The target, an HTH cro/C1-type domain-containing protein from Actinomycetes, posed the problem of binding a surface rich in acidic side chains. Carboxylates give up their water reluctantly, and here they lay among arginines, a glutamine and a few aliphatic residues, so a binder had to meet polar and nonpolar groups side by side. The binder was a 124-residue nanobody. Every structure and binding verdict here is a prediction from a modelled interface, not a measurement.

Target sequence: MAALLREALGGSLRRVRTDQGRTLREVSTDARVSLGYLSEIERGQKEASSELLSAICHALDVEVADLLLDVSTAMRRRTTIAEDTKVVIPPPADSAAAGRPRGTSALSAA

Starting nanobody: QVQLQESGGGLVQAGGSLRLSCTTSGRTSVIKASSWFRQAPGEEREFVGAISERNGRPYYADSVKGRFTISRDNAKNTFYLQMNSLKTEDTAVYYCAAGLNLLGLRNTDGYDYWGQGTQVTVSS

Computed backbone of the complex, before any changes:
């Protein structure tokens, strides 16, 4: 359970950073955290304190609340994908160009 | 509710310049990211650039870096795409979009509100 959360949080941070076209070095400098530590956080090998998470999110120009919503969505998507795609070789980590599903599909009904 | 309207599209010669405008209305305070996408015939919608509404940081696709500039006029609820050194490959329908966060900057899924599009045609 905790490892899954750490991995989802790290994955969300990495997706935001890479989607913005920013390097680990650039973001670690802005967040005032070592490059190695940020890398470990993104890979789910370390857990960020609330202060550090806030600094990383500030460097990425996102609110912590929005990141946590993305984490929640990613955790639900991982559960859904595992059930729906059990017969498929697992894709590479979600660094592929996968669209994030919105949580409210009913909003688009015309 | 947020509405977006593009303007400023048209026909321009290669090497020329054009400025697109996107006027936003409604609950504009919820907008955290403002962006431009484009779609050439038969192609997928392609990211052009975005600007953070929180700190003004711009983001650009590699294909337009150095030629295109995104800016914002907060007093007018309008953001712009200044396109310089235009090429025939820039011909497309240009869409403005607005999102509630910066999490999916380069992906259409990251934006909740879209304009109807404005045609830009670059002739050689």
């Amino acid at each position: 359970m905790a490892a899954l959360l750490r991995e989802a949080l790290g994955g969300s941070l990495r997706r935001v950073r890479t989607d913005q076209g920013r390097t680990l070095r650039e973001v670690s400098t802005d967040a005032r955290v070592s490059l190695g530590y940020l890398s470990e956080i993104e890979r789910g090998q370390k857990e960020a304190s609330s202060e550090l998470l806030s600094a990383i999110c500030h460097a990425l120009d996102v609110e912590v609340a929005d990141l946590l919503l993305d984490v929640s969505t990613a955790m639900r998507r991982r559960t859904t994908i595992a059930e729906d795609t059990k017969v498929v070789i697992p894709p590479p980590a979600d660094s592929a160009a996968a669209g994030r599903p919105r949580g409210t599909s009913a909003l688009s009904a015309a | 509710q947020v509405q977006l309207q593009e303007s400023g599209g048209g026909l321009v010669q290669a090497g020329g310049s054009l400025r697109l405008s996107c006027t936003t209305s409604g609950r504009t305070s919820v907008i955290k990211a403002s962006s431009w996408f484009r779609q050439a015939p038969g192609e997928e919608r392609e990211f052009v650039g975005a600007i953070s509404e929180r700190n003004g940081r711009p983001y650009y696709a590699d294909s337009v870096k150095g030629r295109f500039t995104i800016s914002r006029d907060n007093a007018k609820n309008t953001f712009y795409l200044q396109m310089n050194s235009l090429k025939t490959e820039d011909t497309a329908v240009y869409y403005c979009a607005a999102g509630l966060n910066l999490l999916g900057l380069r992906n259409t899924d990251g934006y909740d509100y879209w304009g109807q599009g404005t045609q830009v045609t670059v002739s050689s």

Residues are numbered sequentially along each chain, not by an antibody scheme. In the starting model, the binder's CDR2 met target D61 through S52, R54 and N55, target E26 through R57, and target Q20 through Y59. Its CDR3 lay across target V16, D19, Q20, D61, V62, D66 and L67.

## Mutant 1: R57D

With R57D in the binder, the complex was predicted to be less stable. R57, in CDR2, had formed a salt bridge with target E26 while sitting close to the like charge of target R22. The aspartate mutant could not be placed reliably. Reversing the charge might have suited R22, but it probably set up a costlier repulsion with E26.

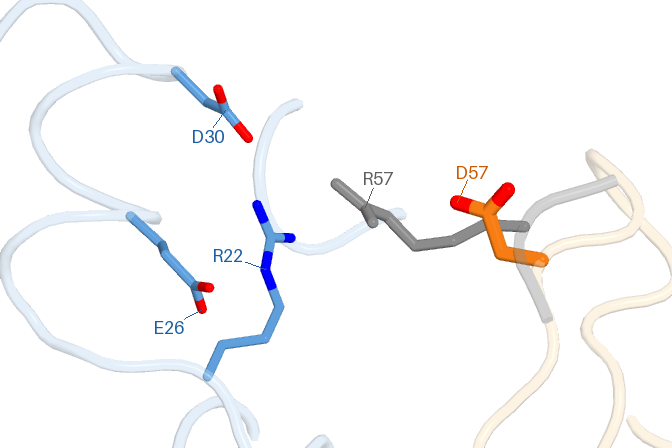
R57D near target R22, E26 and D30, with the old side chain in gray, the new one in orange and target residues in blue. Throughout, dashed lines are the polar contacts of just the one model drawn; the text goes by what most predictions agree on, which may be fewer bonds.

## Mutant 2: L105I

According to the prediction, L105I made the binder no better or worse at holding the target. L105, in CDR3, hydrogen bonded to target D19 through its backbone and rested against target Q20. Isoleucine kept both contacts and also leaned on D19. The added packing brought no evident gain, and the starting sequence remained the best design so far.

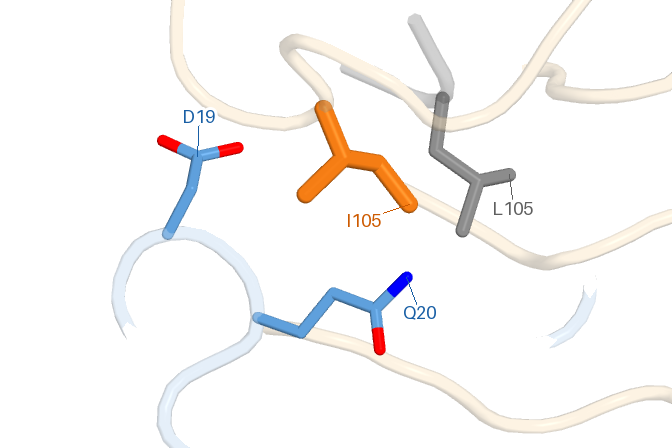
L105I beside target D19 and Q20.

## Mutant 3: R106Y

R106Y was expected to come out far behind the best design so far. R106, in CDR3, had lain against target D19, hydrogen bonding to it through the binder's backbone and also bonding to the backbone of D19. With tyrosine, no dependable binding arrangement emerged. A rigid phenol probably could not reproduce the reach and hydrogen bond donors of arginine beside this acidic residue.

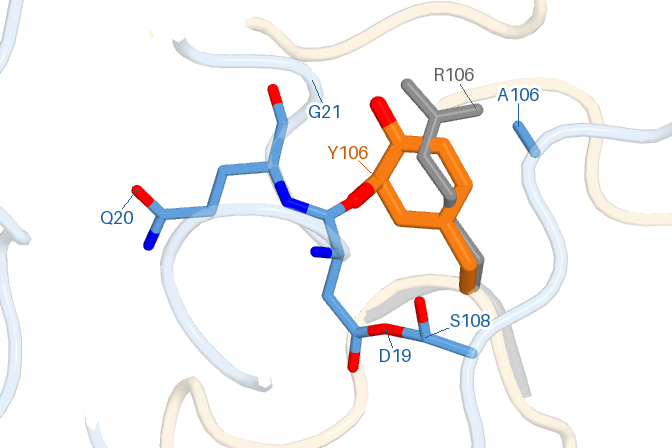
R106Y with target D19, Q20, G21, A106 and S108.

## Mutant 4: L100Q

For the L100Q mutant, computed binding was on par with that of the best design so far. L100, in CDR3, only grazed target D66, and glutamine made no lasting contact with the target. The leucine apparently buried little at the interface, so replacing it with a polar amide neither cost nor gained much.

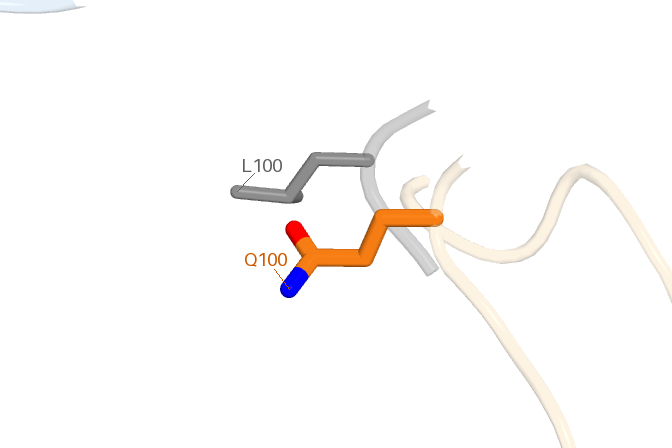
L100Q, with no target residue close enough to be drawn.

## Mutant 5: R57E

The predicted consequence of R57E was greatly weakened binding. The mutation removed the arginine that paired with target E26, and the binder's position became uncertain. Both acids had now fared badly here, which suggested that target E26 and nearby D30 mattered more than target R22. The longer glutamate may have carried its charge closer to those carboxylates, though no reliable structure confirmed this.

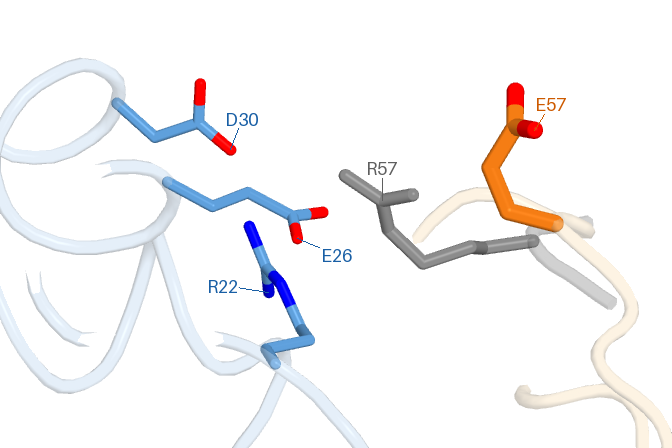
R57E laid onto the earlier design's pose, with target R22, E26 and D30.

## Mutant 6: L103N

Once the binder acquired L103N, the modelled complex was far less stable. L103, in CDR3, had nestled among target V16, V62, D66 and L67, a largely nonpolar patch within the site. The asparagine mutant settled into no convincing pose. An amide of similar size would pay to shed water against these aliphatic side chains, so the leucine was probably serving as a hydrophobic anchor.

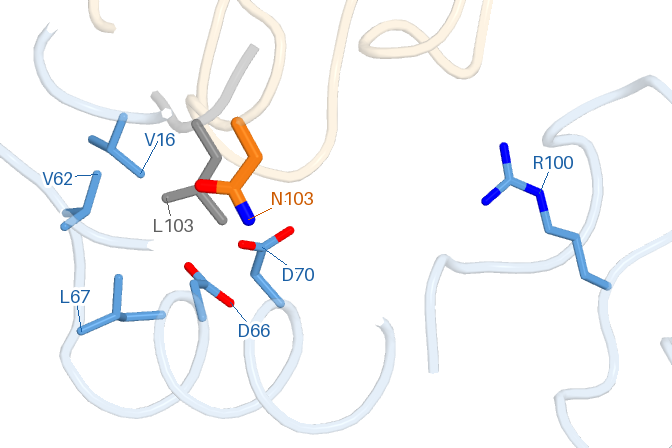
L103N with target V16, V62, D66, L67, D70 and R100.

## Mutant 7: L100N

By the prediction, L100N left the binder's hold on the target about the same. Asparagine, like the leucine before it, just brushed target D66. Elsewhere, the salt bridge between binder R57 and target E26 disappeared with no evident penalty. That hinted that the acids at binder position 57 had suffered more from added repulsion than from the missing bridge alone.

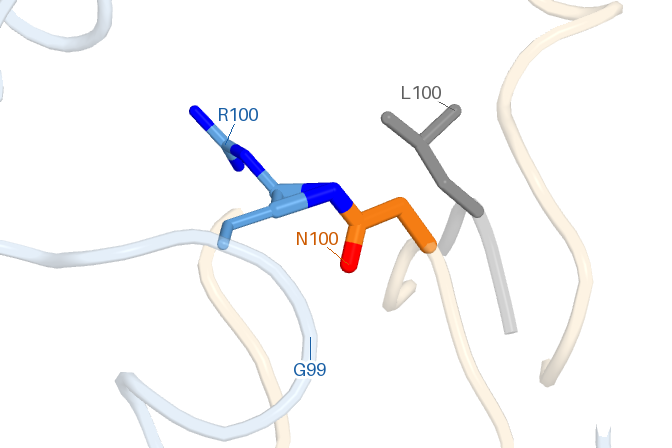
L100N with target G99 and R100.

## Mutant 8: L105R

L105R was predicted to fall behind the best design so far. Leucine had supplied a backbone hydrogen bond to target D19 and packing against target Q20, whereas the arginine mutant gave no trustworthy pose. A positive charge did not automatically suit this acidic surface. The position seemed to prefer a compact nonpolar side chain to a long, strongly hydrated one.

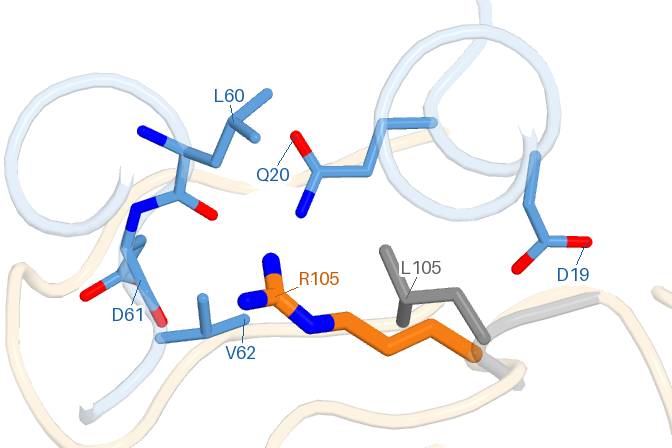
R105 of the L105R mutant laid onto the earlier design's pose, with target D19, Q20, L60, D61 and V62.

## Mutant 9: D112E

The D112E mutant's predicted binding matched that of the best design so far. Neither aspartate nor glutamate at this CDR3 position stayed in touch with the target. The mutation kept the charge and added one methylene outside the main contact area, which plausibly explained the lack of effect.

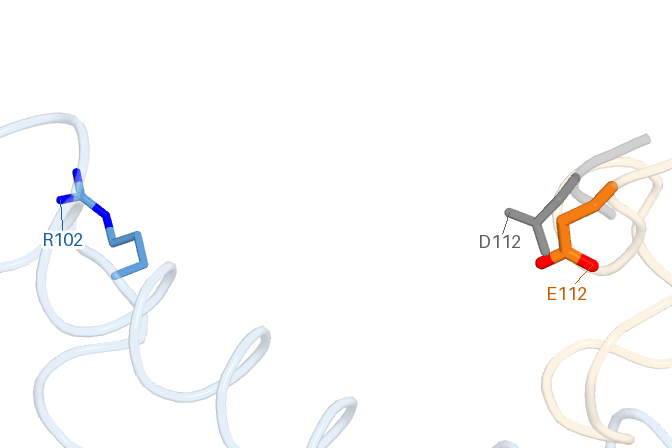
D112E with target R102.

## Mutant 10: N101P

The computed consequence of N101P was a large loss of binding. N101, in CDR3, had rested against target D66, and the proline mutant had no well-defined placement. Proline removes the backbone NH and restricts backbone rotation. Beyond losing the asparagine's own contact, it may have distorted the stretch of loop that presented binder L103 to the target.

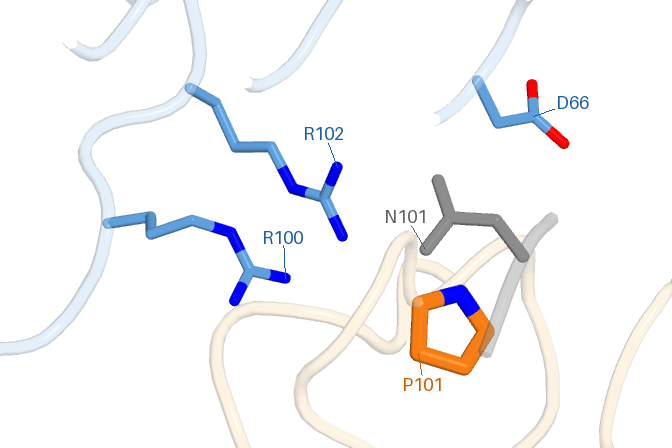
N101P laid onto the earlier design's pose, with target D66, R100 and R102.

## Mutant 11: G110A

With G110A, the complex was expected to be about as stable as before. G110, in CDR3, had no persistent partner, while the alanine mutant made a backbone hydrogen bond to target R102. That arginine lay in the target's C-terminal stretch, whose sequence suggests flexibility. A bond to a mobile segment may have been worth little, and the mutation was not kept.

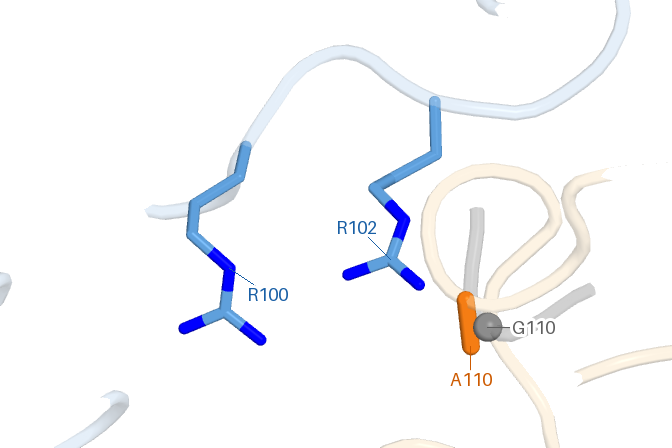
G110A with target R100 and R102.

## Mutant 12: D109A

According to the prediction, D109A neither tightened nor loosened the binder's hold. This CDR3 position made no sustained target contact as either aspartate or alanine. Removing a negative charge can help against an acidic partner, but this one was probably too far from the site's carboxylates to matter.

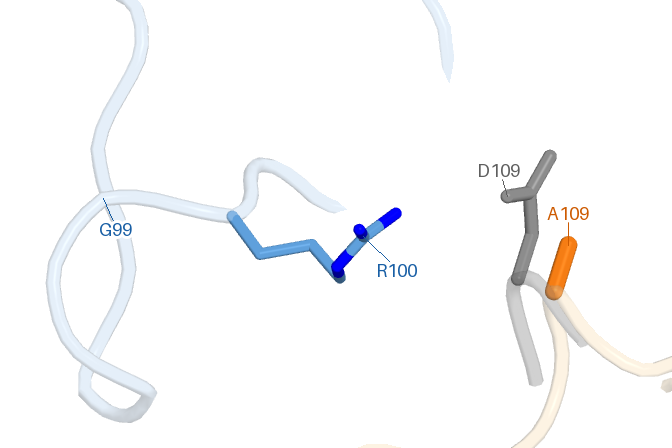
D109A with target G99 and R100.

## Mutant 13: G104S

G104S was predicted to come out ahead of the best design so far. G104 sat in CDR3 between L103 and L105 and made only glancing contact with target D19, as did the serine. The contacts therefore did not explain the gain. One possibility was that serine, with less backbone freedom than glycine, steadied the loop in its bound shape. G104S was carried forward.

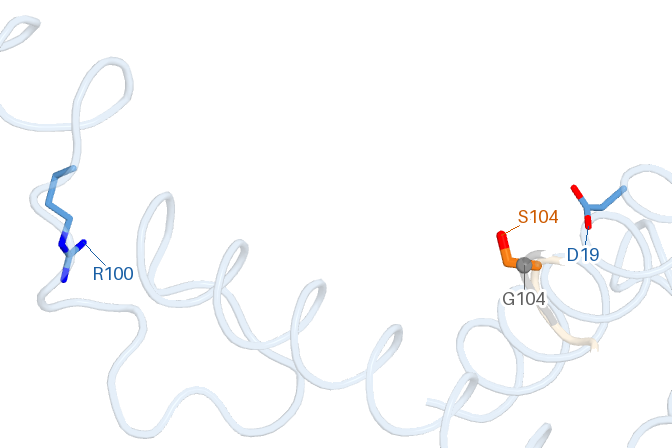
G104S with target D19 and R100.

## Mutant 14: N107H

For N107H, made on the G104S background, modelled binding was on par with that of the best design so far. N107, in CDR3, hydrogen bonded to target D19, and histidine did the same. Both side chains can offer an NH to a carboxylate, which probably made them interchangeable here. Asparagine stayed.

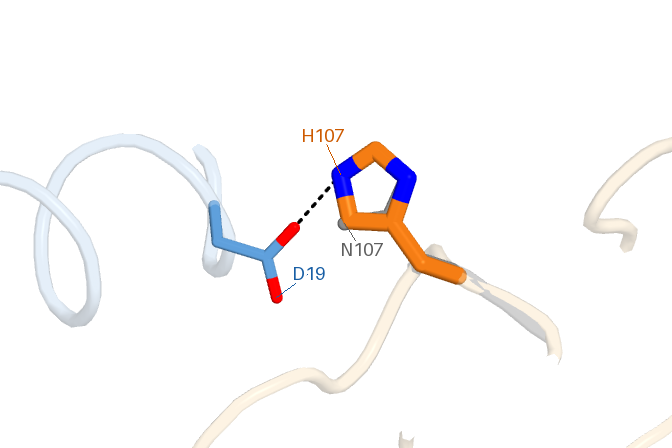
N107H beside target D19.

## Mutant 15: L100Y

The predicted consequence of L100Y was preserved binding. Even the large tyrosine ring only skimmed target D66, as leucine had. Glutamine, asparagine and tyrosine had now all been tolerated without benefit, consistent with a position on the rim of the interface. Leucine was retained.

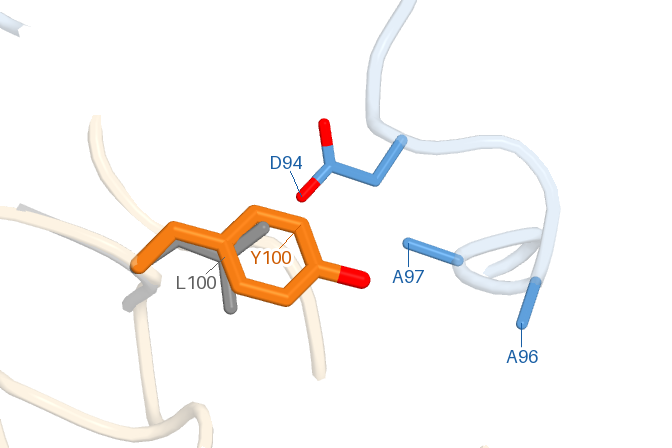
L100Y with the old binder laid onto the new pose, showing target D94, A96 and A97.

## Mutant 16: Y59N

When the binder acquired Y59N, the complex was computed to be less stable. Y59, in CDR2, had lain against target Q20. Asparagine instead hydrogen bonded to the backbone of Q20, and the binder shifted on the target. The new bond apparently did not repay the loss of the broad aromatic surface and the change in position.

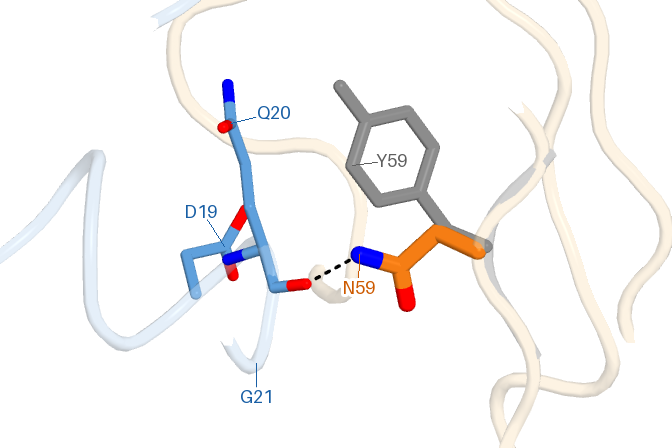
Y59N with the old binder laid onto the new pose, showing target D19, Q20 and G21.

## Mutant 17: L105I

According to the prediction, L105I on the G104S background made the binder better at holding the target. Isoleucine kept leucine's backbone hydrogen bond to target D19 and its packing against target Q20, so the contacts offered no explanation. The same mutation had been neutral beside glycine in mutant 2. Serine and the β-branched isoleucine may together have restrained the loop in a way that isoleucine alone could not. L105I was carried forward with G104S.

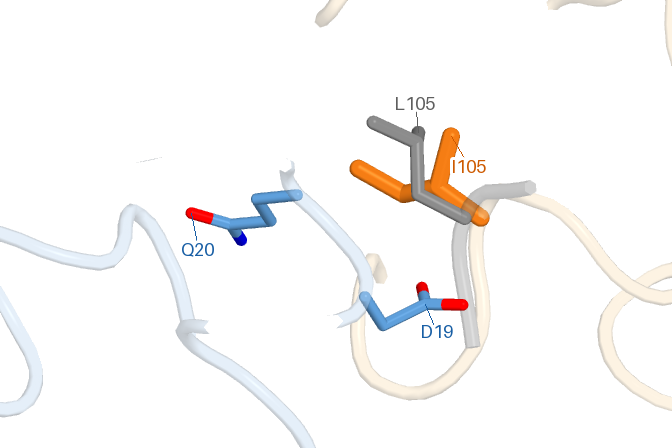
L105I with target D19 and Q20.

## Mutant 18: N55S

N55S was expected to finish level with the best design so far. N55, in CDR2, hydrogen bonded to target D61, and serine preserved that bond. A hydroxyl seemed to serve as well as an amide in partnering this aspartate, so asparagine was left in place.

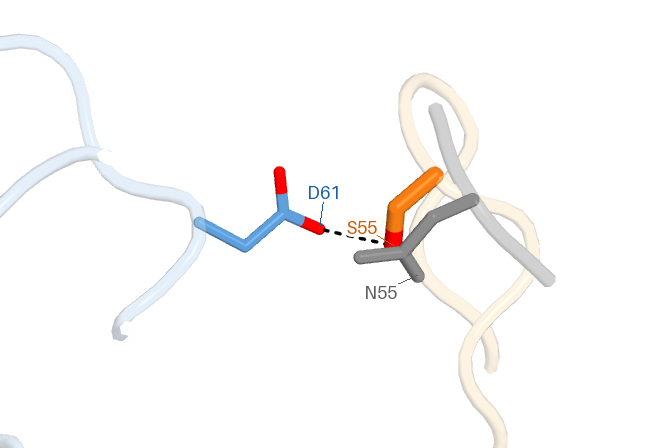
N55S beside target D61.

## The resulting design

The best design overall carried G104S and L105I. It was predicted to bind far better than the starting nanobody, although confidence in its modelled interface was only moderate.

Final nanobody: QVQLQESGGGLVQAGGSLRLSCTTSGRTSVIKASSWFRQAPGEEREFVGAISERNGRPYYADSVKGRFTISRDNAKNTFYLQMNSLKTEDTAVYYCAAGLNLLSIRNTDGYDYWGQGTQVTVSS

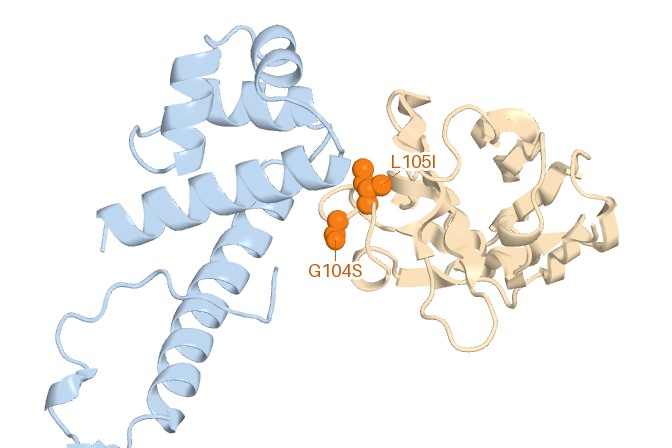
The whole final complex, with the target in pale blue, the binder in pale orange and the side chains changed by G104S and L105I as orange spheres.

## What this target wants from a binder

The predictions favored a nonpolar anchor flanked by hydrogen bond donors for the target's aspartates. In the final model, binder L103 packed against target V62, D66 and L67 and made a backbone hydrogen bond to target R15. Binder I105, R106 and N107 converged on target D19, partly through backbone bonds. The preferred CDR3 had leucine at 103, serine at 104 paired with isoleucine at 105, arginine at 106, and either asparagine or histidine at 107. Neither predicted gain added a contact at the mutated residue, suggesting that loop shape mattered and that a neutral mutation can deserve another try once its neighbor changes.

In CDR2, binder S52, R54 and N55 surrounded target D61, with serine an acceptable substitute at 55; positions 52 and 54 were not varied. The predictions preferred arginine at 57, where it finally bridged to target E26 and D30, and the tyrosine ring at 59 against target Q20.

Predicted binding suffered from an acid at binder position 57, asparagine at 59 or 103, proline at 101, arginine at 105 and tyrosine at 106. The mutations tried at binder positions 100, 109, 110 and 112 made little difference. Overall, the predictions favored keeping the hydrophobic anchor and the donors around target D19 and D61, while keeping negative charge away from target E26 and D30.